Interviewer: An arginine on a strand of the target, large ribosomal subunit protein bL17 from unclassified Elusimicrobiota, meets both an acidic and a basic side chain of our nanobody.

The target sequence is: MKNVKNRKIGRETQHRFSTLRSLSTALIENESIKTTLPKAKELVKYASKIITKAKKGGLANRRLVLRDIKSSLAISKLFGPLSERFKDRPGGYTRIYKLGRRVSDGSEMAIVKLVE

The starting nanobody is: QVQLVESGGGPVEAGGSLRLSCAASGRTSSIIIMAWFRQAPGKEREFLSVLRWNDGSTSIADSVKGRFTMSRDPAKITVYLQMNGLKPEDTAVYYCAALSVDIDLDDVSADDFDDWGQGTQVTVSS

Predicted structure:
């Protein structure tokens, strides 16, 4: 009998990272994204690590970022204008704006924006 | 991960002043926002003031505007709440809180915060 707990945990973890990678890509490309508040809180922490790696530059950091961000537009922004914009900022690249609950399912919604 | 220690509470007469301190330790580089709340017996925690760490900007609740002021000392990783014109209605446990994500300072609730101090009692006698 297979261990249902191990399968469930692994599947949920992969789905969460796939979702976070998608949201991060969209956030970097558009500098604003709407999602649920719980996802927004996860996203800002995940995206912060990616932006910090991009600021360090170099081949090693580019390879690390490419594990999570595949969009050529997002990569270009991360290692170019975003790295320059955030060069003197030790963190805090994003801000969450709460929007209240969505009518369809009552989920608490938010917008995440890159700061300037 | 971030430890917060409040101090400076105690008894004070009505009309008096107190300055509360909250010293942060641990992973202090993760701190983006710090705030003061209070809780009177039988009531929910009440928002008082919030400060964004990197630029020092603040927002303060209307109920204490003009009497309470929040400030910081970046060198000591400490925030302060200066409380003037204290009233018996200000009697409560005062809490410091920290948050590792940035939010709009005009839309702050207790549920937003990750780390909390143990609280310090302020008792205002008439």
């Amino acid at each position: 009998m297979k261990n249902v707990k191990n399968r469930k945990i692994g599947r949920e973890t992969q789905h969460r990272f796939s979702t976070l990678r998608s949201l991060s890509t969209a956030l970097i490309e558009n500098e604003s994204i709407k999602t649920t508040l719980p996802k927004a809180k996860e996203l800002v922490k995940y995206a912060s690590k990616i932006i910090t790696k991009a600021k360090k530059g170099g081949l090693a950091n580019r390879r690390l970022v490419l594990r999570d961000i595949k969009s050529s537009l997002a990569i270009s922004k991360l290692f170019g204008p975003l790295s320059e914009r955030f060069k003197d900022r030790p963190g805090g690249y994003t801000r969450i704006y709460k929007l209240g609950r969505r009518v369809s399912d009552g989920s608490e919604m938010a917008i995440v924006k890159l700061v300037e | 991960q971030v430890q917060l220690v409040e101090s400076g509470g105690g008894p004070v007469e009505a009309g008096g002043s107190l300055r509360l301190s909250c010293a942060a330790s641990g992973r202090t580089s993760s701190i983006i926002i710090m705030a003061w709340f209070r809780q009177a017996p039988g009531k929910e925690r009440e928002f008082l003031s919030v400060l964004r760490w990197n630029d020092g900007s603040t927002s303060i609740a209307d109920s204490v505007k003009g009497r309470f002021t929040m400030s910081r000392d970046p060198a000591k990783i400490t925030v302060y709440l200066q409380m003037n014109g204290l009233k018996p209605e200000d009697t409560a446990v005062y809490y410091c809180a920290a948050l590792s994500v940035d939010i709009d300072l005009d839309d702050v609730s207790a549920d937003d915060f990750d780390d909390w101090g143990q609280g310090t009692q302020v008792t205002v006698s008439s």

How do they fit together?

Designer: All structures and binding outcomes here are computed, and none is measured. The nanobody's CDR3 loop lies along the target strand carrying Arg95, Ile96, Tyr97 and Lys98. Numbering is sequential along each chain and follows no antibody scheme. Every substitution is in the binder, and each mutant is compared with the parent sequence, the best design so far.

Interviewer: Does changing aspartate 104 to glutamate and aspartate 112 to leucine disrupt association?

Designer: Yes, predicted association is severely disrupted. In the parent, Asp104 makes a backbone hydrogen bond with target Ile96 and rests against Tyr97, while binder Asp112 forms a salt bridge with target Lys98. The mutant has no reliable placement, and neither substitution can be blamed alone.

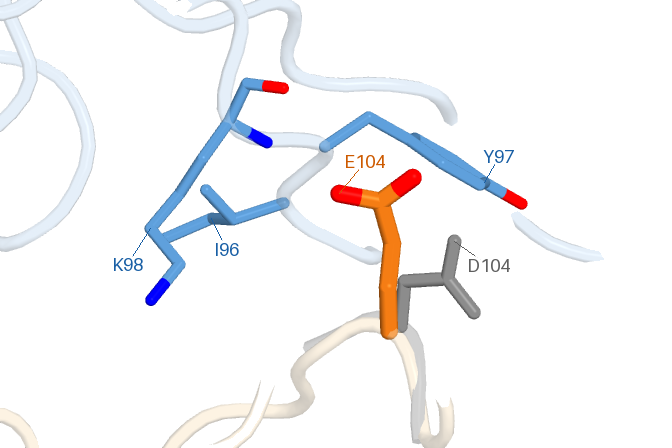
Aspartate 104 to glutamate, overlaid on the parent pose, with the old side chain gray, the new orange, and target Ile96, Tyr97 and Lys98 blue. The close-ups each come from a single predicted structure, whose polar contacts are dashed; only those that persist from model to model count as bonds in the text.

Interviewer: Is aspartate 102 to glutamate, with aspartate 107 to serine, likely to strengthen binding?

Designer: No, the prediction is about neutral, so the parent stays. Glu102 preserves the salt bridge to target Arg95 and the backbone bond to Ile96. Ser107 loses a salt bridge to target Lys98 but still touches it and bonds to it through the backbone. Binder Ser109 gains a hydrogen bond to that lysine, perhaps compensating.

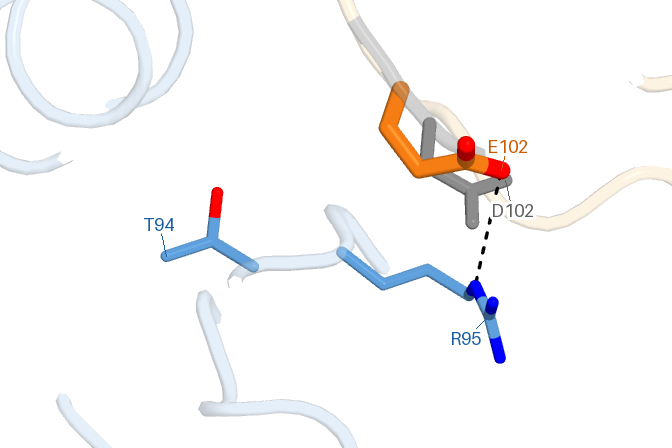
Aspartate 102 to glutamate, beside target Thr94 and Arg95.

Interviewer: After isoleucine 103 to phenylalanine and aspartate 104 to asparagine, does the binder attach better?

Designer: Yes, it is predicted to attach far better, and this becomes the parent sequence. Ile103 only grazes target Arg95 and Ile96, whereas Phe103 packs against Ile96 and Lys98, whose hydrocarbon portions plausibly suit a broad ring. Asn104 keeps the aspartate's contacts, and binder Asp107 gains a hydrogen bond to the backbone of target Lys98. This pair alone cannot apportion the credit.

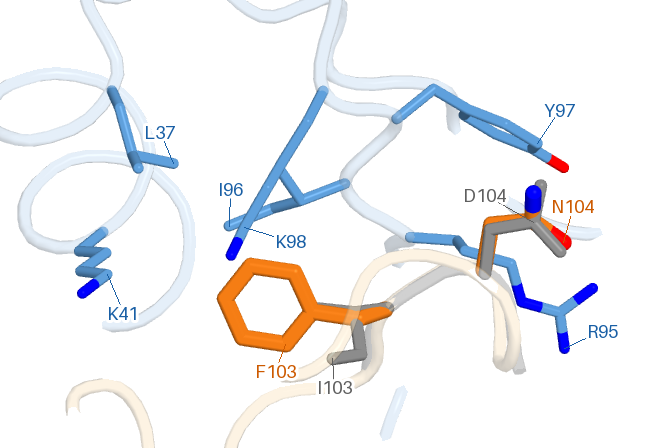
Isoleucine 103 to phenylalanine and aspartate 104 to asparagine, near target Leu37, Ile96, Tyr97 and Lys98.

Interviewer: What are aspartate 102 to serine and asparagine 104 to aspartate likely to do to binding?

Designer: Diminish it greatly, by prediction. Both residues leave the target's Arg95 strand as the binder adopts another pose. Ser102 now meets target Asn30, Ile33 and Lys34, and Asp104 meets target Leu23, Lys34 and Lys39. Losing the Arg95 salt bridge may remove an anchor that these contacts cannot replace.

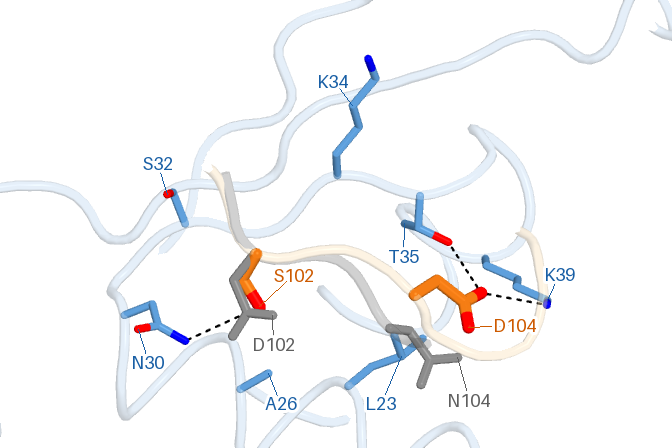
Aspartate 102 to serine and asparagine 104 to aspartate, with the parent overlaid on the new pose near target Leu23, Asn30, Lys34 and Lys39.

Interviewer: Explain what arginine 52 to isoleucine and aspartate 102 to threonine do.

Designer: They sharply impair modelled binding. The parent's Arg52 and Asp102 both lie against target Arg95, one with like charge and one in a salt bridge. Removing the possible repulsion together with the attraction leaves no dependable pose.

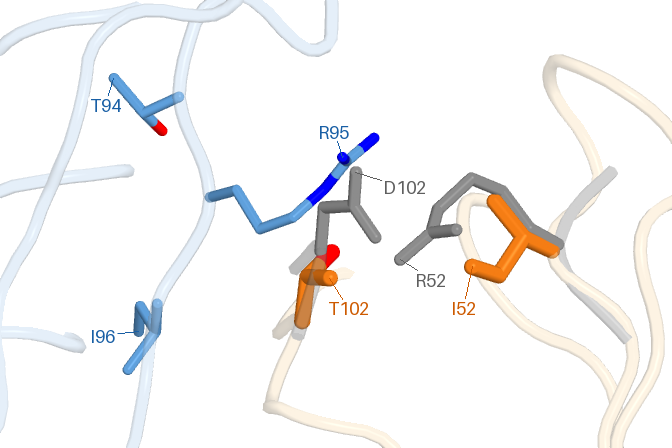
Arginine 52 to isoleucine and aspartate 102 to threonine, overlaid on the parent pose near target Thr94, Arg95 and Ile96.

Interviewer: Describe the change in predicted affinity from arginine 52 to tyrosine alone.

Designer: Predicted affinity falls steeply, and no convincing complex forms. Binder Arg52 therefore seems useful despite its charge. Arginines can stack their flat ends, particularly with an acid nearby, which may explain its fit against target Arg95.

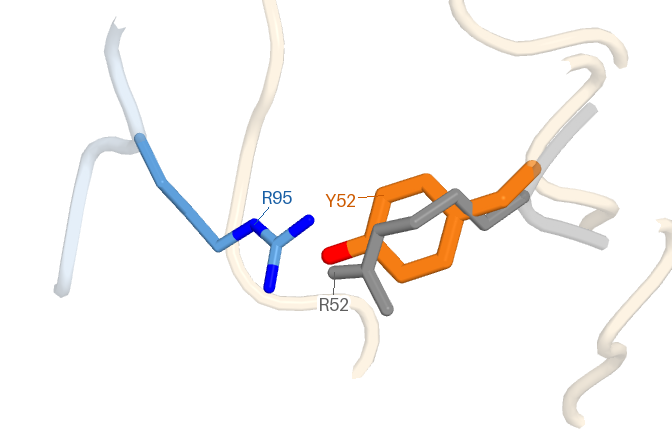
Arginine 52 to tyrosine, beside target Arg95.

Interviewer: Does isoleucine 32 to leucine, with serine 57 to arginine, disrupt association?

Designer: No, predicted association is promoted, and both are carried forward. In CDR1, Ile32 has no lasting contact, but Leu32 settles against target Gly92. Leucine branches farther from its backbone, which may help it reach the surface a glycine leaves exposed. Position 57 makes no consistent contact either way, so its contribution is unknown.

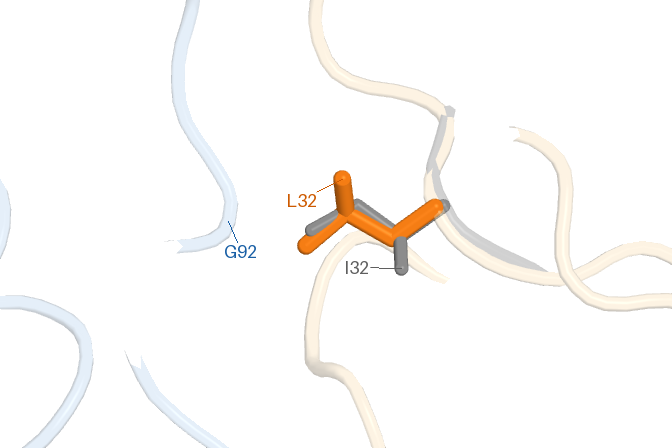
Isoleucine 32 to leucine, beside target Gly92.

Interviewer: Is leucine 32 to phenylalanine likely to strengthen binding?

Designer: No, it is expected to weaken it greatly. Phe32 still lies against target Gly92, and binder Ser109 even gains a hydrogen bond to target Lys98. The contacts do not explain this loss.

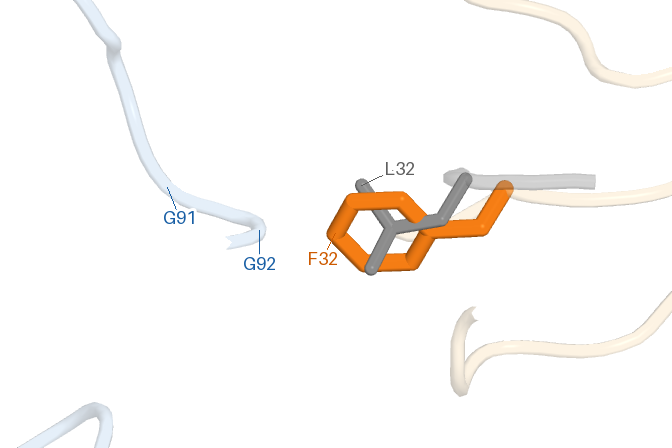
Leucine 32 to phenylalanine, near target Gly91 and Gly92.

Interviewer: After phenylalanine 103 to isoleucine, does the binder attach better?

Designer: No, it attaches less well in the prediction. Ile103 keeps contact with target Ile96 but loses Lys98, and binder Asp107 loses its bond to that lysine's backbone. Because binder Asn104 remains, this reversal isolates a contribution from the ring.

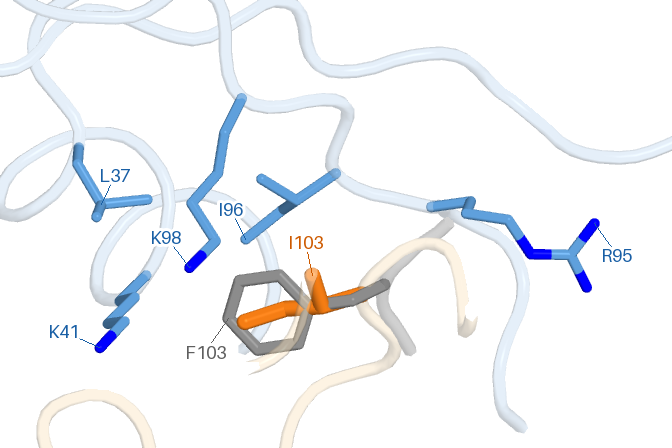
Phenylalanine 103 to isoleucine, near target Leu37, Lys41, Ile96 and Lys98.

Interviewer: What are arginine 52 to leucine and valine 101 to glycine likely to do?

Designer: Greatly diminish predicted binding. The parent's Arg52 leans on target Arg95, and its Val101 covers target Val44 and Ile96. The mutant cannot be placed with confidence. Glycine removes a hydrophobic side chain and may loosen the loop, but losing the arginine could suffice.

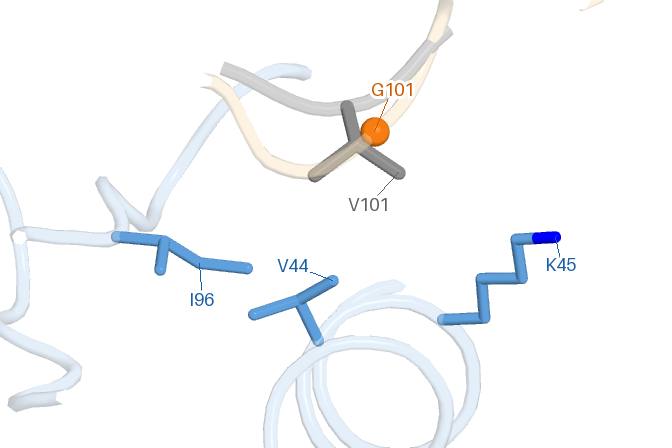
Valine 101 to glycine, overlaid on the parent pose near target Val44, Lys45 and Ile96.

Interviewer: Explain what aspartate 107 to valine does.

Designer: It strongly impairs computed binding. Val107 still touches target Lys98 and bonds to it through its own backbone, but its side chain cannot hydrogen-bond to the lysine's backbone, and the pose shifts. Since serine is tolerated in an earlier pair, small size and polarity may matter more than charge.

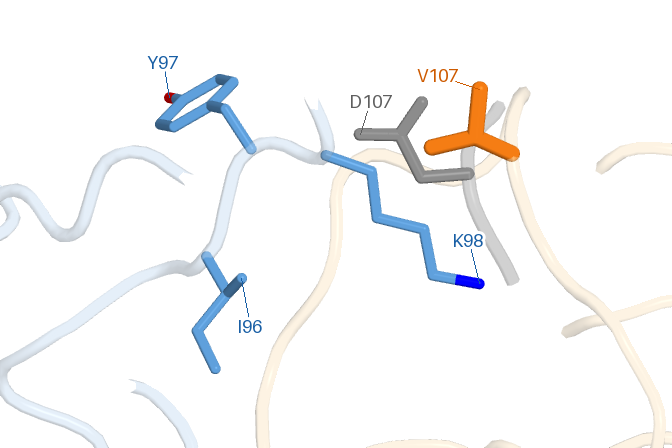
Aspartate 107 to valine, near target Ile96, Tyr97 and Lys98.

Interviewer: Describe the change in predicted affinity from aspartate 102 to methionine and aspartate 107 to tryptophan.

Designer: Predicted affinity falls a long way, with no trustworthy pose. The binder's aspartates engage target Arg95 and Lys98, and larger, mostly nonpolar replacements presumably cannot reproduce that salt bridge and hydrogen bonding.

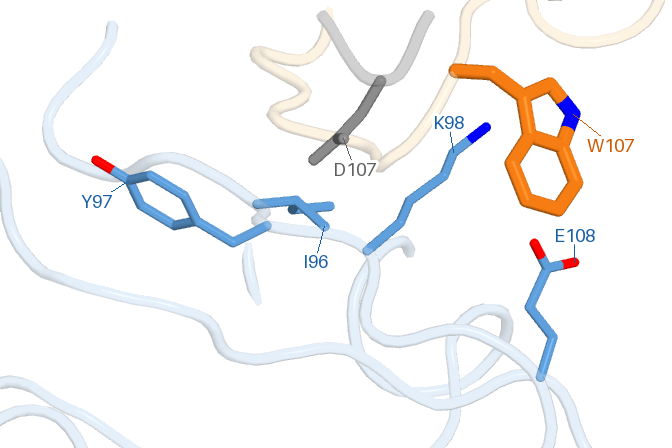
Aspartate 107 to tryptophan, overlaid on the parent pose near target Tyr97, Lys98 and Glu108.

Interviewer: Does asparagine 54 to leucine disrupt association?

Designer: No, modelled association is promoted, and this mutant becomes the parent. In CDR2, Asn54 only brushes target Arg89 and Gly91, while Leu54 packs against Arg89 and Pro90. The proline ring and the arginine's hydrocarbon stem probably suit a nonpolar partner.

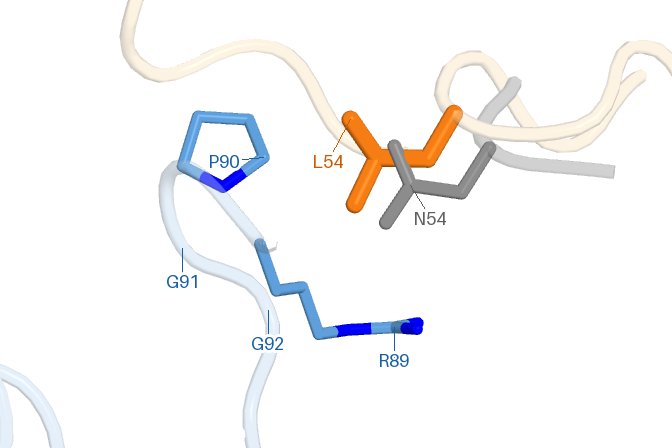
Asparagine 54 to leucine, beside target Arg89, Pro90, Gly91 and Gly92.

Interviewer: Is leucine 32 to isoleucine, with asparagine 104 to phenylalanine, likely to strengthen binding?

Designer: No, binding is predicted to be much weaker. Ile32 only skims target Gly92. Phe104 touches target Arg95 and Tyr97 but lacks the asparagine's backbone bond to Ile96, perhaps because its bulk displaces the loop. Either loss could matter.

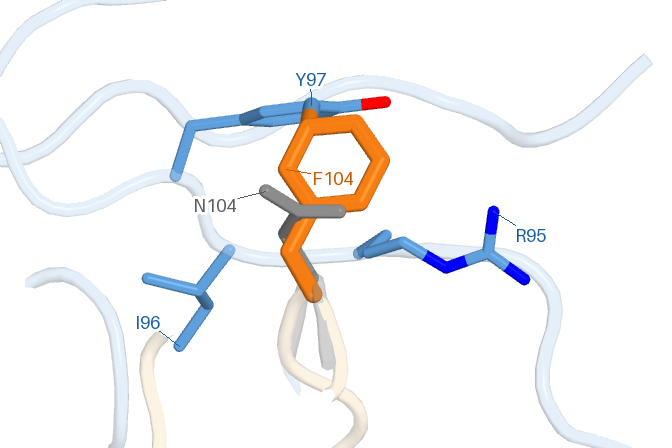
Asparagine 104 to phenylalanine, near target Arg95, Ile96 and Tyr97.

Interviewer: After leucine 32 to glutamine and arginine 52 to glutamine, does the binder attach better?

Designer: No, it is expected to attach far less well. Packing against target Gly92 and Arg95 dwindles to glancing contact. Binder Arg57 also comes near target Arg95, possibly adding repulsion.

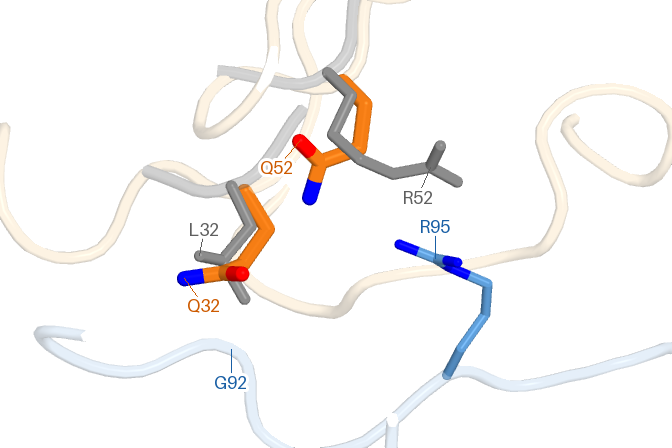
Leucine 32 to glutamine and arginine 52 to glutamine, near target Gly92 and Arg95.

Interviewer: What are valine 101 to serine and asparagine 104 to lysine likely to do?

Designer: Diminish predicted binding severely, leaving no credible pose. Serine gives up valine's hydrophobic fit to target Val44 and Ile96. Lysine replaces a neutral neighbour of target Tyr97, bringing positive charge to an already basic strand. Both are plausible causes.

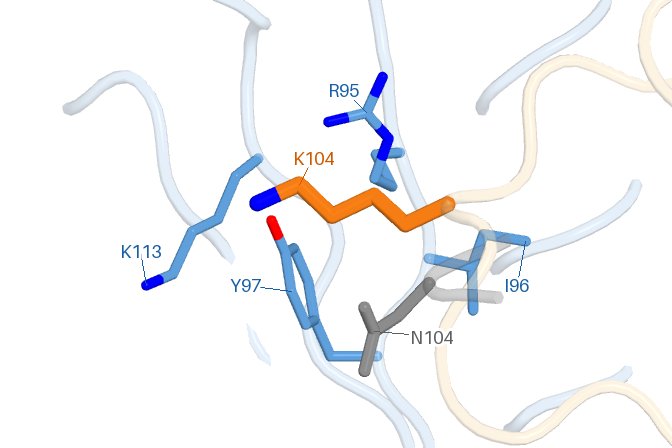
Asparagine 104 to lysine, overlaid on the parent pose near target Arg95, Ile96, Tyr97 and Lys113.

Interviewer: Which design is best overall?

Designer: The one carrying Leu32, Leu54, Arg57, Phe103 and Asn104. It is predicted to bind far better than the start, with a confidently modelled interface.

Its sequence is: QVQLVESGGGPVEAGGSLRLSCAASGRTSSILIMAWFRQAPGKEREFLSVLRWLDGRTSIADSVKGRFTMSRDPAKITVYLQMNGLKPEDTAVYYCAALSVDFNLDDVSADDFDDWGQGTQVTVSS

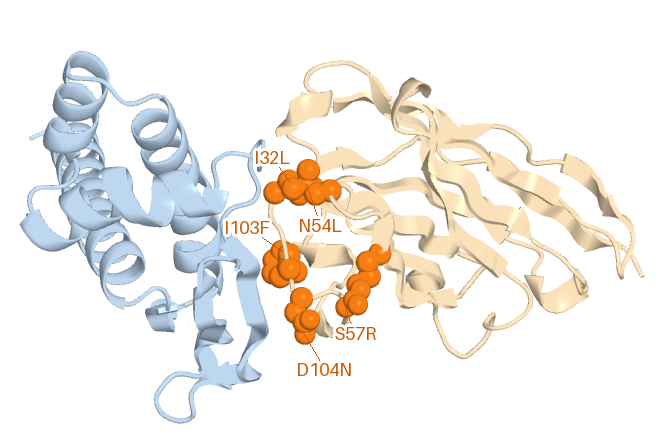
The final complex, with the target pale blue, the binder pale orange and side chains that differ from the start as orange spheres.

Interviewer: What does this target want from a binder?

Designer: The predictions favor a CDR3 that bonds to the backbone of target Ile96 through positions 102 and 104, with an acid at 102 for target Arg95 and a compact polar residue at 104. They favor valine at 101 against target Val44 and Ile96, and phenylalanine at 103 against target Leu37, Ile96 and Lys98. A small polar residue at 107 suits target Lys98, while binder Asp112 forms salt bridges with target Lys41 and Lys98. Leucines at 32 and 54 cover the target loop from Arg89 to Gly92.

They disfavor replacing binder Arg52, despite its like-charged neighbour, and putting phenylalanine at 32 or valine at 107. Losing the acid at 102, shrinking 101 or enlarging 104 also looks unfavorable, though that evidence comes only from paired substitutions.